User: The target is a putative bacterial L-lactate dehydrogenase operon regulatory protein, possibly just one domain of it: MADDPDYSFDILEARYAIEASTAWHAAMRATPGDKEKIQLCFEATLSEDPDIASQADVRFHLAIAEASHNIVLLQTMRGFFDVLQSSVKHSRQRMYLVPPVFSQLTEQHQAVIDAIFAGDADGARKAMMAHLSFVHTTMKRFDERSGSPRTDYPPAR

The starting minibinder has 93 residues: ESYYRRILRVLKRLFKYLVEQNKSGKSNKKKIARQLGGLFAFAIYLAQENDDDNDEIAKFIEEILQYFEDNDFDYDDDFEELLEYFRRNFRRR

Backbone model:
């Protein structure tokens, strides 16, 4: 179940819908304490240890869900990560080991933070969707078998 | 096929997996309860995002709740809050 690539992609698609909403609501509802926790989680994603960075990535997304102050959204996100814990960690570790990808993830996380802290709900949603689209495209490239990579990234939004 | 239909199929597969994990006794029962709570929350989300009354989503929500009751899972405060949210927003169809 957790090792099925198609299953992981289906969950990632579900995350688009949920995390667009968590980012949007977090921009409107984050308390100063929420912002501090989001910032600390982001800083932990900068670790040189891919295990630490990938776990911090999970906590970063959960901190945004907490900042949405919506129990349905938060519990959905907790369920996703709890069910897929090893699969999600493994996929993110692979990404954190590739320097151009690591840099892109960091820039995307910063863009989400900037929008949330500015109270820019539409901007936060767009930044989160762009980030998850990048994750989706990157995971597909890592799973390619033919050696003929799909070079197109998702269109910027 | 609609986005919600694809996602619902994924959630149903997850539910069957969690049921099998619970029956096997190999997984911590509190962990399974938390995971089932996440499925319940997402099913509620799908029902809210689908303005058309979708009997399949509603049936799945009730199936999860029935499984919780039949298997004597301990509810934590977060699940109780989510259940109250569901009852308040969906109890009169």
């Amino acid at each position: 179940m957790a090792d099925d690539p198609d299953y992981s992609f289906d969950i990632l698609e579900a995350r688009y819908a949920i995390e667009a909403s968590t980012a949007w609501h977090a921009a409107m509802r984050a308390t100063p304490g929420d912002k501090e926790k989001i910032q600390l989680c982001f800083e932990a994603t900068l670790s040189e240890d891919p295990d630490i960075a990938s776990q911090a990535d999970v906590r970063f997304h959960l901190a945004i869900a907490e900042a949405s102050h919506n129990i349905v959204l938060l519990q959905t996100m907790r369920g996703f990560f709890d069910v897929l814990q090893s699969s999600v960690k493994h996929s993110r570790q692979r990404m954190y080991l590739v320097p151009p990808v690591f840099s892109q993830l960091t820039e995307q996380h910063q863009a989400v933070i900037d929008a949330i802290f500015a109270g820019d709900a539409d901007g936060a949603r767009k930044a989160m969707m762009a980030h998850l689209s990048f994750v989706h495209t990157t995971m597909k490239r890592f799973d390619e078998r033919s050696g003929s990579p799909r070079t197109d990234y998702p269109p910027a939004r | 096929e609609s986005y919600y239909r694809r996602i619902l199929r994924v959630l149903k597969r997850l539910f069957k997996y969690l049921v099998e994990q619970n029956k096997s006794g190999k997984s911590n029962k509190k962990k399974i309860a938390r995971q089932l709570g996440g499925l319940f929350a997402f099913a509620i989300y799908l029902a809210q995002e689908n303005d058309d009354d979708n009997d399949e989503i509603a049936k799945f929500i009730e199936e999860i709740l029935q499984y919780f009751e039949d298997n004597d899972f301990d509810y934590d405060d977060d699940f109780e809050e989510l259940l109250e949210y569901f009852r308040r927003n969906f109890r009169r169809r």

Where do they meet?

Model: The site is helical, mainly spanning target residues Tyr7 to Ile18 and Ile71 to Val83. It combines nonpolar side chains, such as Ala14, Val72 and Phe80, with the charged Asp10, Glu13, Arg78 and Asp82. The binder's first helix lies along the first stretch, its fourth meets the other, and its second bridges both. Every verdict on binding here comes from a computed assessment of a modelled structure, with nothing measured.

User: What does lysine in place of the binder's Arg13 do?

Model: Arg13, in the first helix, rests on target Tyr7 and forms a salt bridge with Asp10. Predicted affinity is about unchanged, so arginine stays. Lysine holds no lasting contact with the target, which suggests that those interactions add little net benefit.

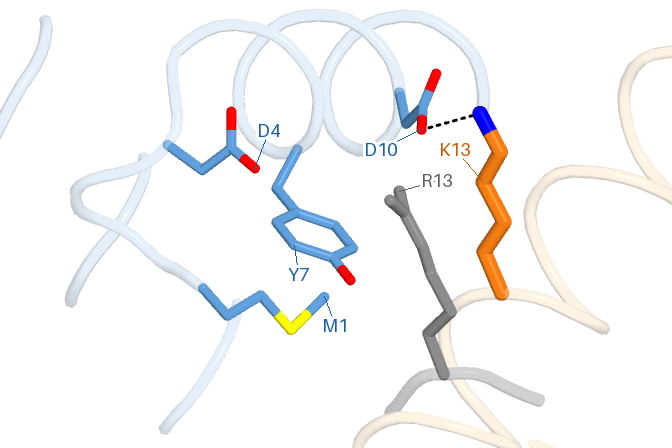
Lysine (orange) in place of binder Arg13 (gray), with target Met1, Asp4, Tyr7 and Asp10 in blue. Here and below, any dashes link polar atoms that lie close in one sampled model; the description keeps to bonds found in a majority of the models.

User: And arginine in place of Glu20, further along that helix?

Model: Glu20 has no regular partner on the target. The mutation is predicted to be harmless but brings no gain, and is left out. Arginine forms a salt bridge with target Asp3, perhaps too exposed to water to count for much.

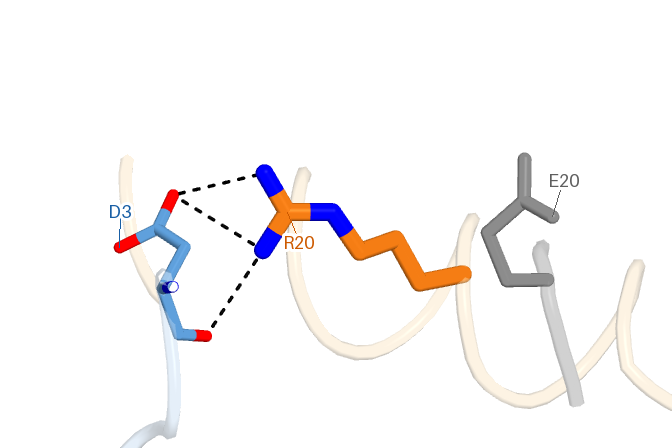
Arginine in place of binder Glu20, with target Asp3.

User: What about isoleucine in place of the binder's Val10?

Model: Val10 lies against target Tyr7 and Asp10. Predicted affinity holds level, and valine remains. Isoleucine touches the same residues, so its extra carbon apparently finds nothing useful to fill.

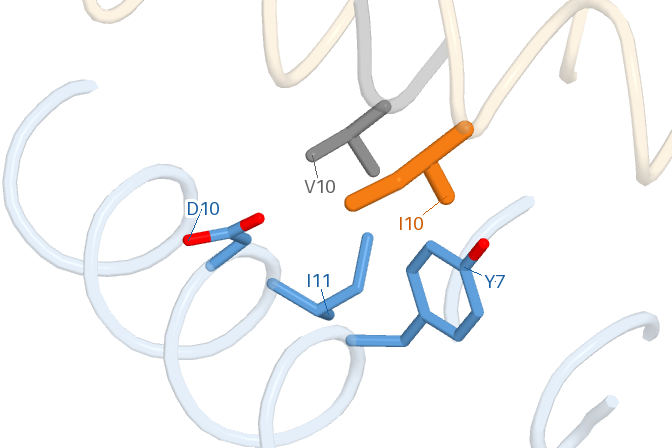
Isoleucine in place of binder Val10, with target Tyr7, Asp10 and Ile11.

User: How does phenylalanine in place of Tyr3 fare?

Model: Near the start of the binder's first helix, Tyr3 touches target Glu13 and Ala17 and hydrogen-bonds to the Glu13 backbone. There is no predicted gain or loss, so tyrosine is retained. Phenylalanine gives up the hydrogen bond but keeps both neighbours, implying that the hydroxyl is dispensable.

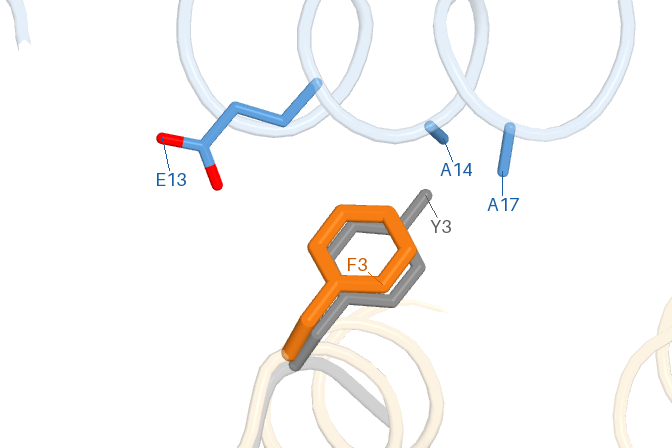
Phenylalanine in place of binder Tyr3, with target Glu13, Ala14 and Ala17.

User: In the binder's fourth helix, what comes of aspartate in place of Glu81?

Model: Glu81 leans on target Ile71. Predicted affinity falls, and the mutant is set aside. It cannot be placed reliably on the target, so its contacts are unknown. Aspartate keeps the charge but is one carbon shorter, and may reach Ile71 less well.

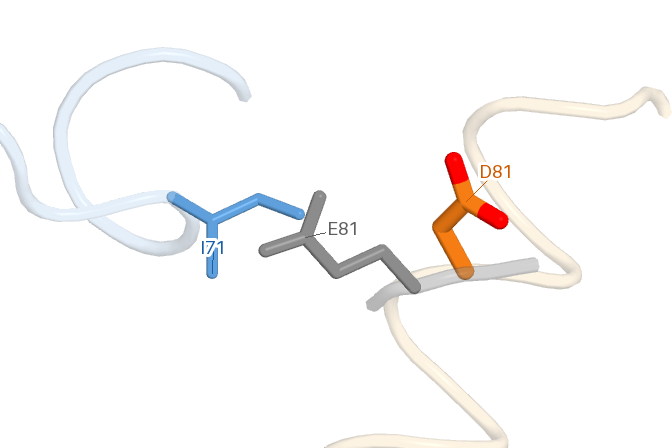
Aspartate in place of binder Glu81, with target Ile71.

User: What happens with leucine in place of the binder's Ile7?

Model: Ile7, in the first helix, sits against target Ala14. The result is a predicted gain, making this mutant the best design so far. Leucine also touches Ala14, so the contacts alone do not explain it. Branching further from the backbone may suit the helix, or fit better against that small alanine.

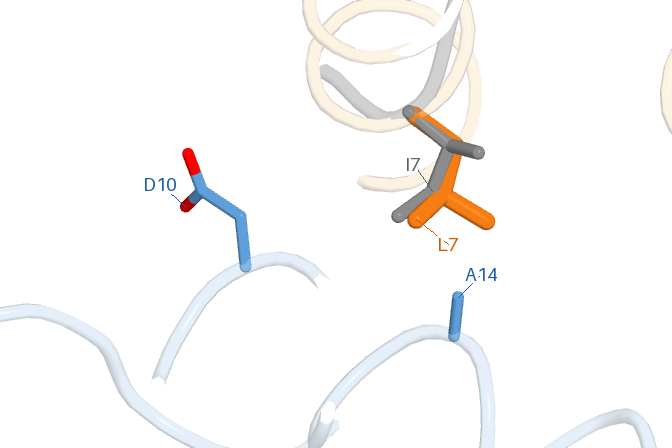
Leucine in place of binder Ile7, with target Asp10 and Ala14 and the earlier binder overlaid on the mutant's pose.

User: With Leu7 carried forward, what does leucine in place of Arg34 do?

Model: Arg34, in the binder's second helix, forms a salt bridge with target Asp82. Predicted affinity rises sharply, and Leu34 joins Leu7 in the best design so far. Leucine only grazes Asp82, so new contacts cannot account for the gain. It might steady the helix, or removing the long arginine might let its neighbours settle closer.

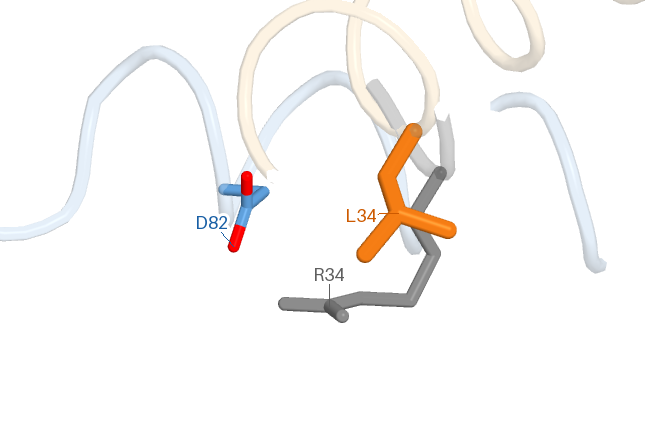
Leucine in place of binder Arg34, with target Asp82.

User: And tyrosine in place of the binder's Leu14?

Model: This first-helix leucine nestles against target Tyr7 and Ile11. The mutation brings a large predicted loss and is dropped. Tyrosine keeps Tyr7 but trades Ile11 for Val83. Although binder Arg13 gains a salt bridge to target Asp4, binder Arg6 and Leu7 lose their packing against Glu13, and Tyr3 loses a hydrogen bond to the Ala17 backbone. The bulkier ring probably shifts the whole helix.

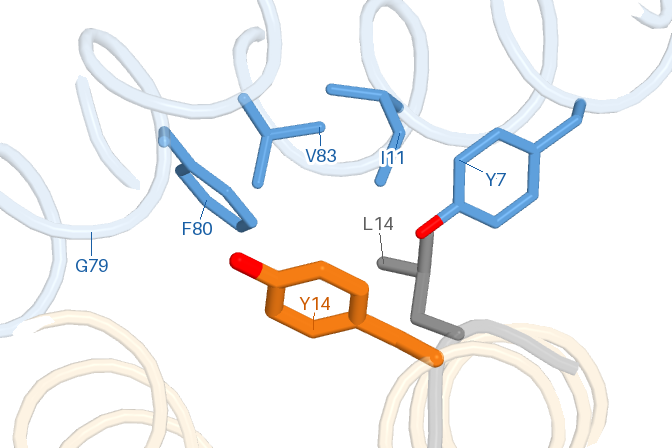
Tyrosine in place of binder Leu14, with target Tyr7, Ile11, Phe80 and Val83.

User: What about valine in place of Phe42, in the binder's second helix?

Model: Phe42 touches target Ala14, Thr76 and Phe80, and its backbone hydrogen-bonds to Thr76. Valine is predicted to be very harmful, so phenylalanine stays. No trustworthy arrangement of the complex emerges. A short side chain presumably cannot span the two stretches of the site as the ring does.

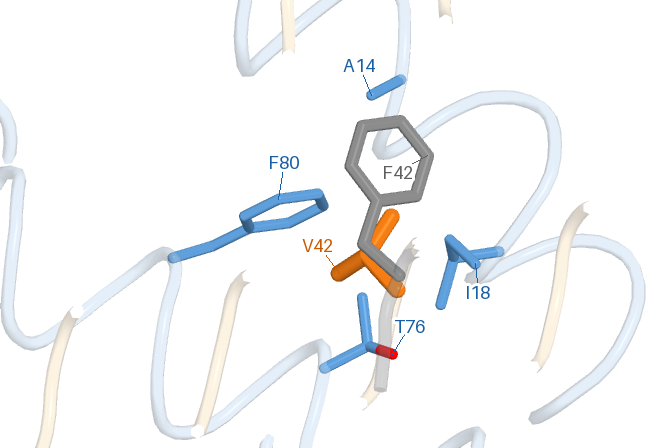
Valine in place of binder Phe42, overlaid on the earlier design's pose, with target Ala14, Ile18, Thr76 and Phe80.

User: How does alanine in place of the binder's Leu82 turn out?

Model: Leu82, in the fourth helix, covers target Ile71 and Val72. Predicted affinity falls steeply, and leucine is kept. Alanine has no consistent contact, and binder Gln35 loses its hydrogen bond to the backbone of target Asp82. New contacts elsewhere, with target Phe80 and Ile18, seem unable to repay the lost hydrophobic packing.

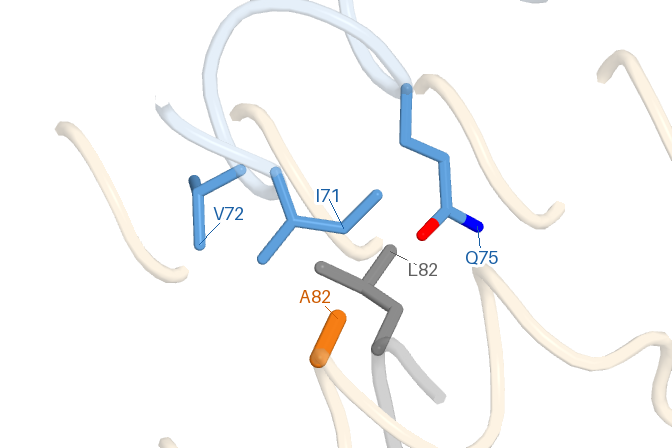
Alanine in place of binder Leu82, with target Ile71, Val72 and Gln75.

User: And leucine in place of Asp78, on the same binder helix?

Model: Asp78 touches target Gln75 and pairs with the positive charge of Arg78. A large predicted loss rules this mutant out. Leucine reaches more of the target, meeting Ile71, Leu74, Gln75 and Arg78, but the salt bridge is gone. Charge pairing appears to be worth more here than added nonpolar contact.

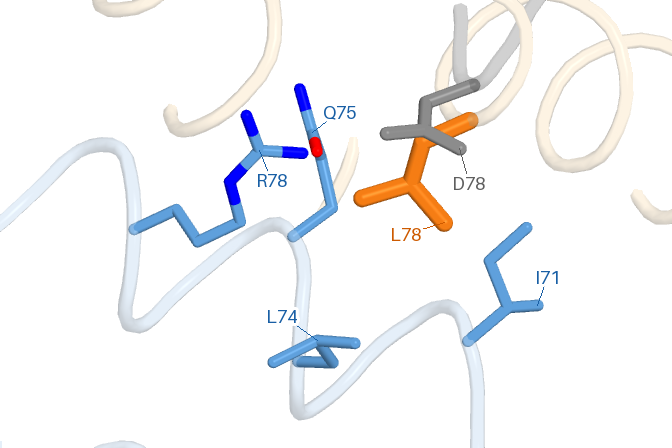
Leucine in place of binder Asp78, with target Ile71, Leu74, Gln75 and Arg78.

User: What does phenylalanine in place of the binder's Leu7 do?

Model: In the best design so far, Leu7 meets target Glu13 and Ala14. The mutation is predicted to be strongly harmful, so leucine remains. The ring keeps both partners, but binder Tyr3 loses its hydrogen bond to target Ala17, Arg6 its packing against Glu13, and Arg13 its salt bridge to Asp10. The space probably accommodates leucine's shape, while a ring pushes the helix out of position.

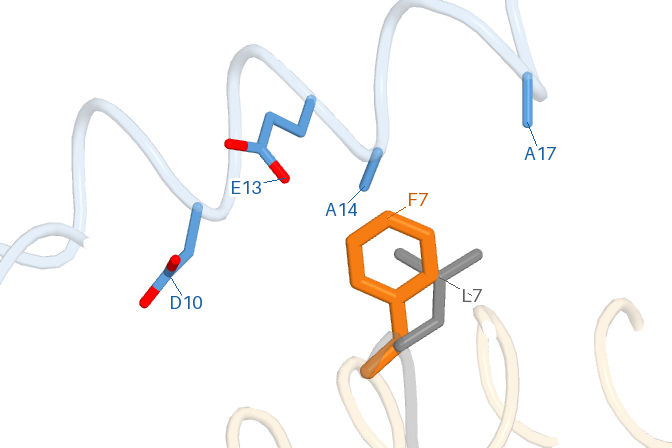
Phenylalanine in place of binder Leu7, with target Asp10, Glu13, Ala14 and Ala17.

User: What about isoleucine in place of the binder's Phe42?

Model: The ring there lies among target Ala14, Thr76 and Phe80. Predicted affinity falls a long way, and the mutant is discarded. Its placement is too uncertain to read contacts from. Together with valine, it suggests that hydrophobicity is insufficient without the ring's reach and flat shape.

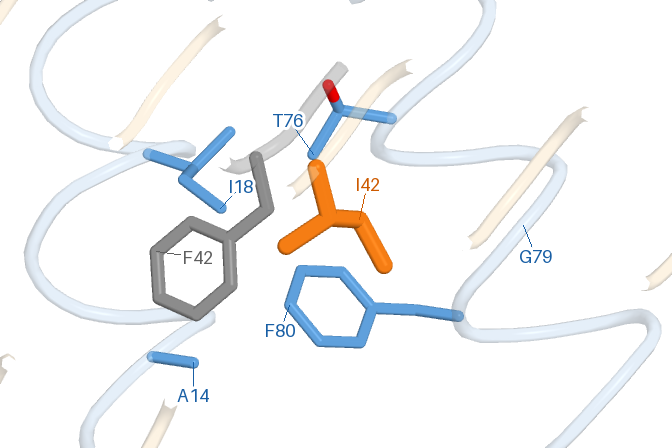
Isoleucine in place of binder Phe42, with target Ala14, Ile18, Thr76 and Phe80.

User: And isoleucine in place of the binder's Glu81?

Model: Glutamate's partner is still target Ile71. The predicted loss is large, so Glu81 stays. Isoleucine also touches Ile71, leaving no clear explanation in the contacts. Given the aspartate result, this position may need both length and a charged tip.

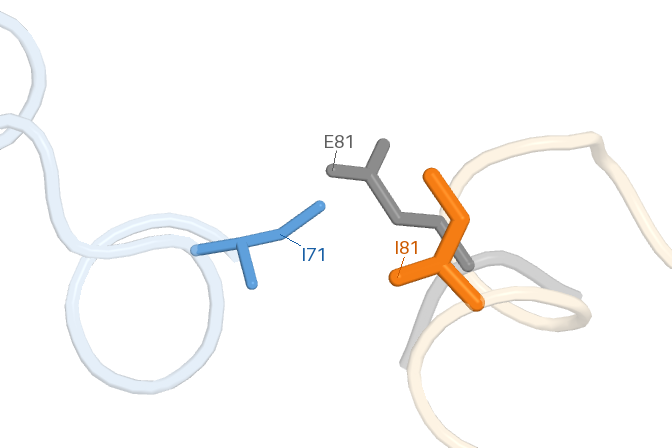
Isoleucine in place of binder Glu81, with target Ile71.

User: What comes of arginine in place of Gln21, in the binder's first helix?

Model: Gln21 makes no sustained contact with the target. Arginine is predicted to be helpful and is carried into the best design so far. It only brushes target Ser86, but binder Gln35 gains a hydrogen bond to that serine, so the benefit may be indirect.

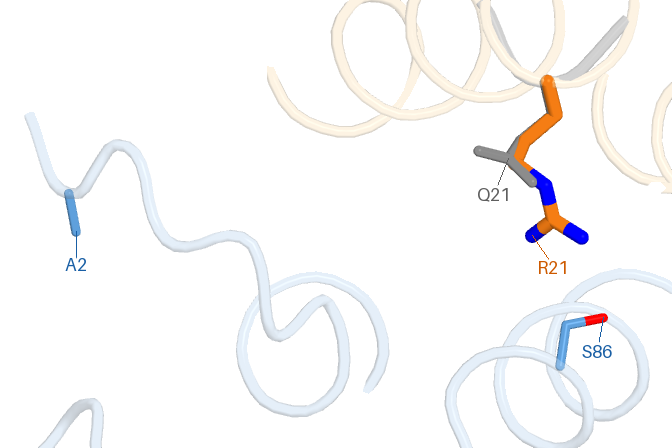
Arginine in place of binder Gln21, with target Ala2 and Ser86.

User: How does alanine in place of the binder's Phe42 fare?

Model: Phe42 still contacts target Ala14, Thr76 and Phe80. Predicted affinity falls sharply, and the mutation is not kept. Alanine retains only the backbone hydrogen bond to Thr76, while binder Leu7 parts from target Glu13 and binder Gln35 loses its bond to Ser86. The ring's packing therefore seems to be what counts.

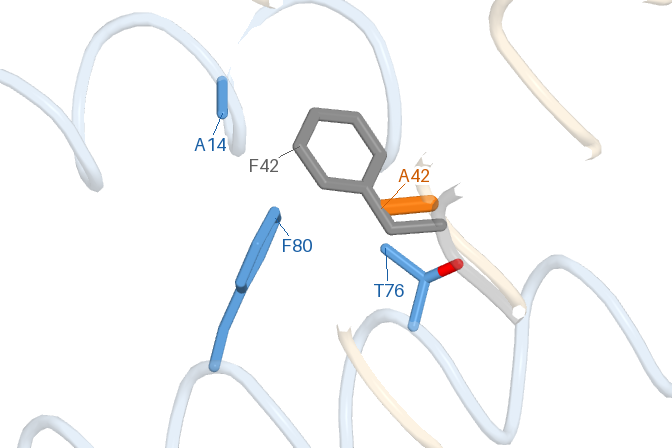
Alanine in place of binder Phe42, with target Ala14, Thr76 and Phe80.

User: Which design is best overall?

Model: The one with leucine in place of Ile7, leucine in place of Arg34 and arginine in place of Gln21. It shows a large predicted gain over the start, with a confidently modelled interface. Its sequence is: ESYYRRLLRVLKRLFKYLVERNKSGKSNKKKIALQLGGLFAFAIYLAQENDDDNDEIAKFIEEILQYFEDNDFDYDDDFEELLEYFRRNFRRR

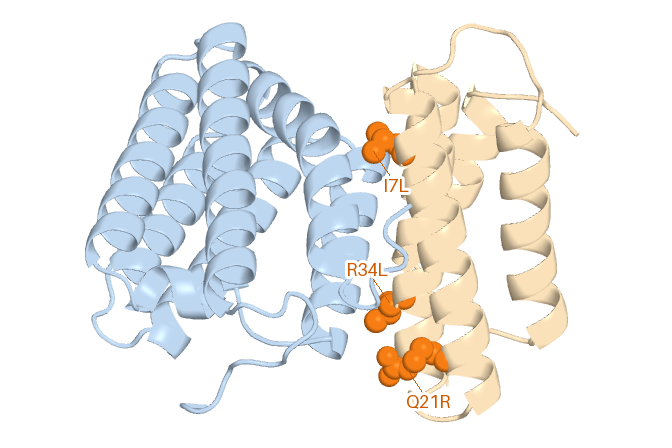
The final complex, with the target pale blue, the binder pale orange and the side chains that differ from the start as orange spheres.

User: So what does this target want from a binder?

Model: The predictions favor closely fitted hydrophobic side chains: the binder's Phe42 ring against target Ala14, Thr76 and Phe80, its Leu82 over Ile71 and Val72, its Leu7 against Ala14, and its Leu14 beside Tyr7. On the fourth helix they also favor two acids, Asp78 paired with target Arg78 and the longer Glu81 beside target Ile71.

At the margins, they prefer leucine at binder position 34 and arginine at 21, though neither makes much direct contact. Conservative changes at binder positions 3, 10 and 13 look neutral, as does an added salt bridge from position 20, so each charge pair needs judging in its own setting.

They argue against aromatic bulk at binder positions 7 and 14, smaller side chains at 42 and 82, shortening Glu81, and making either of those two acids hydrophobic.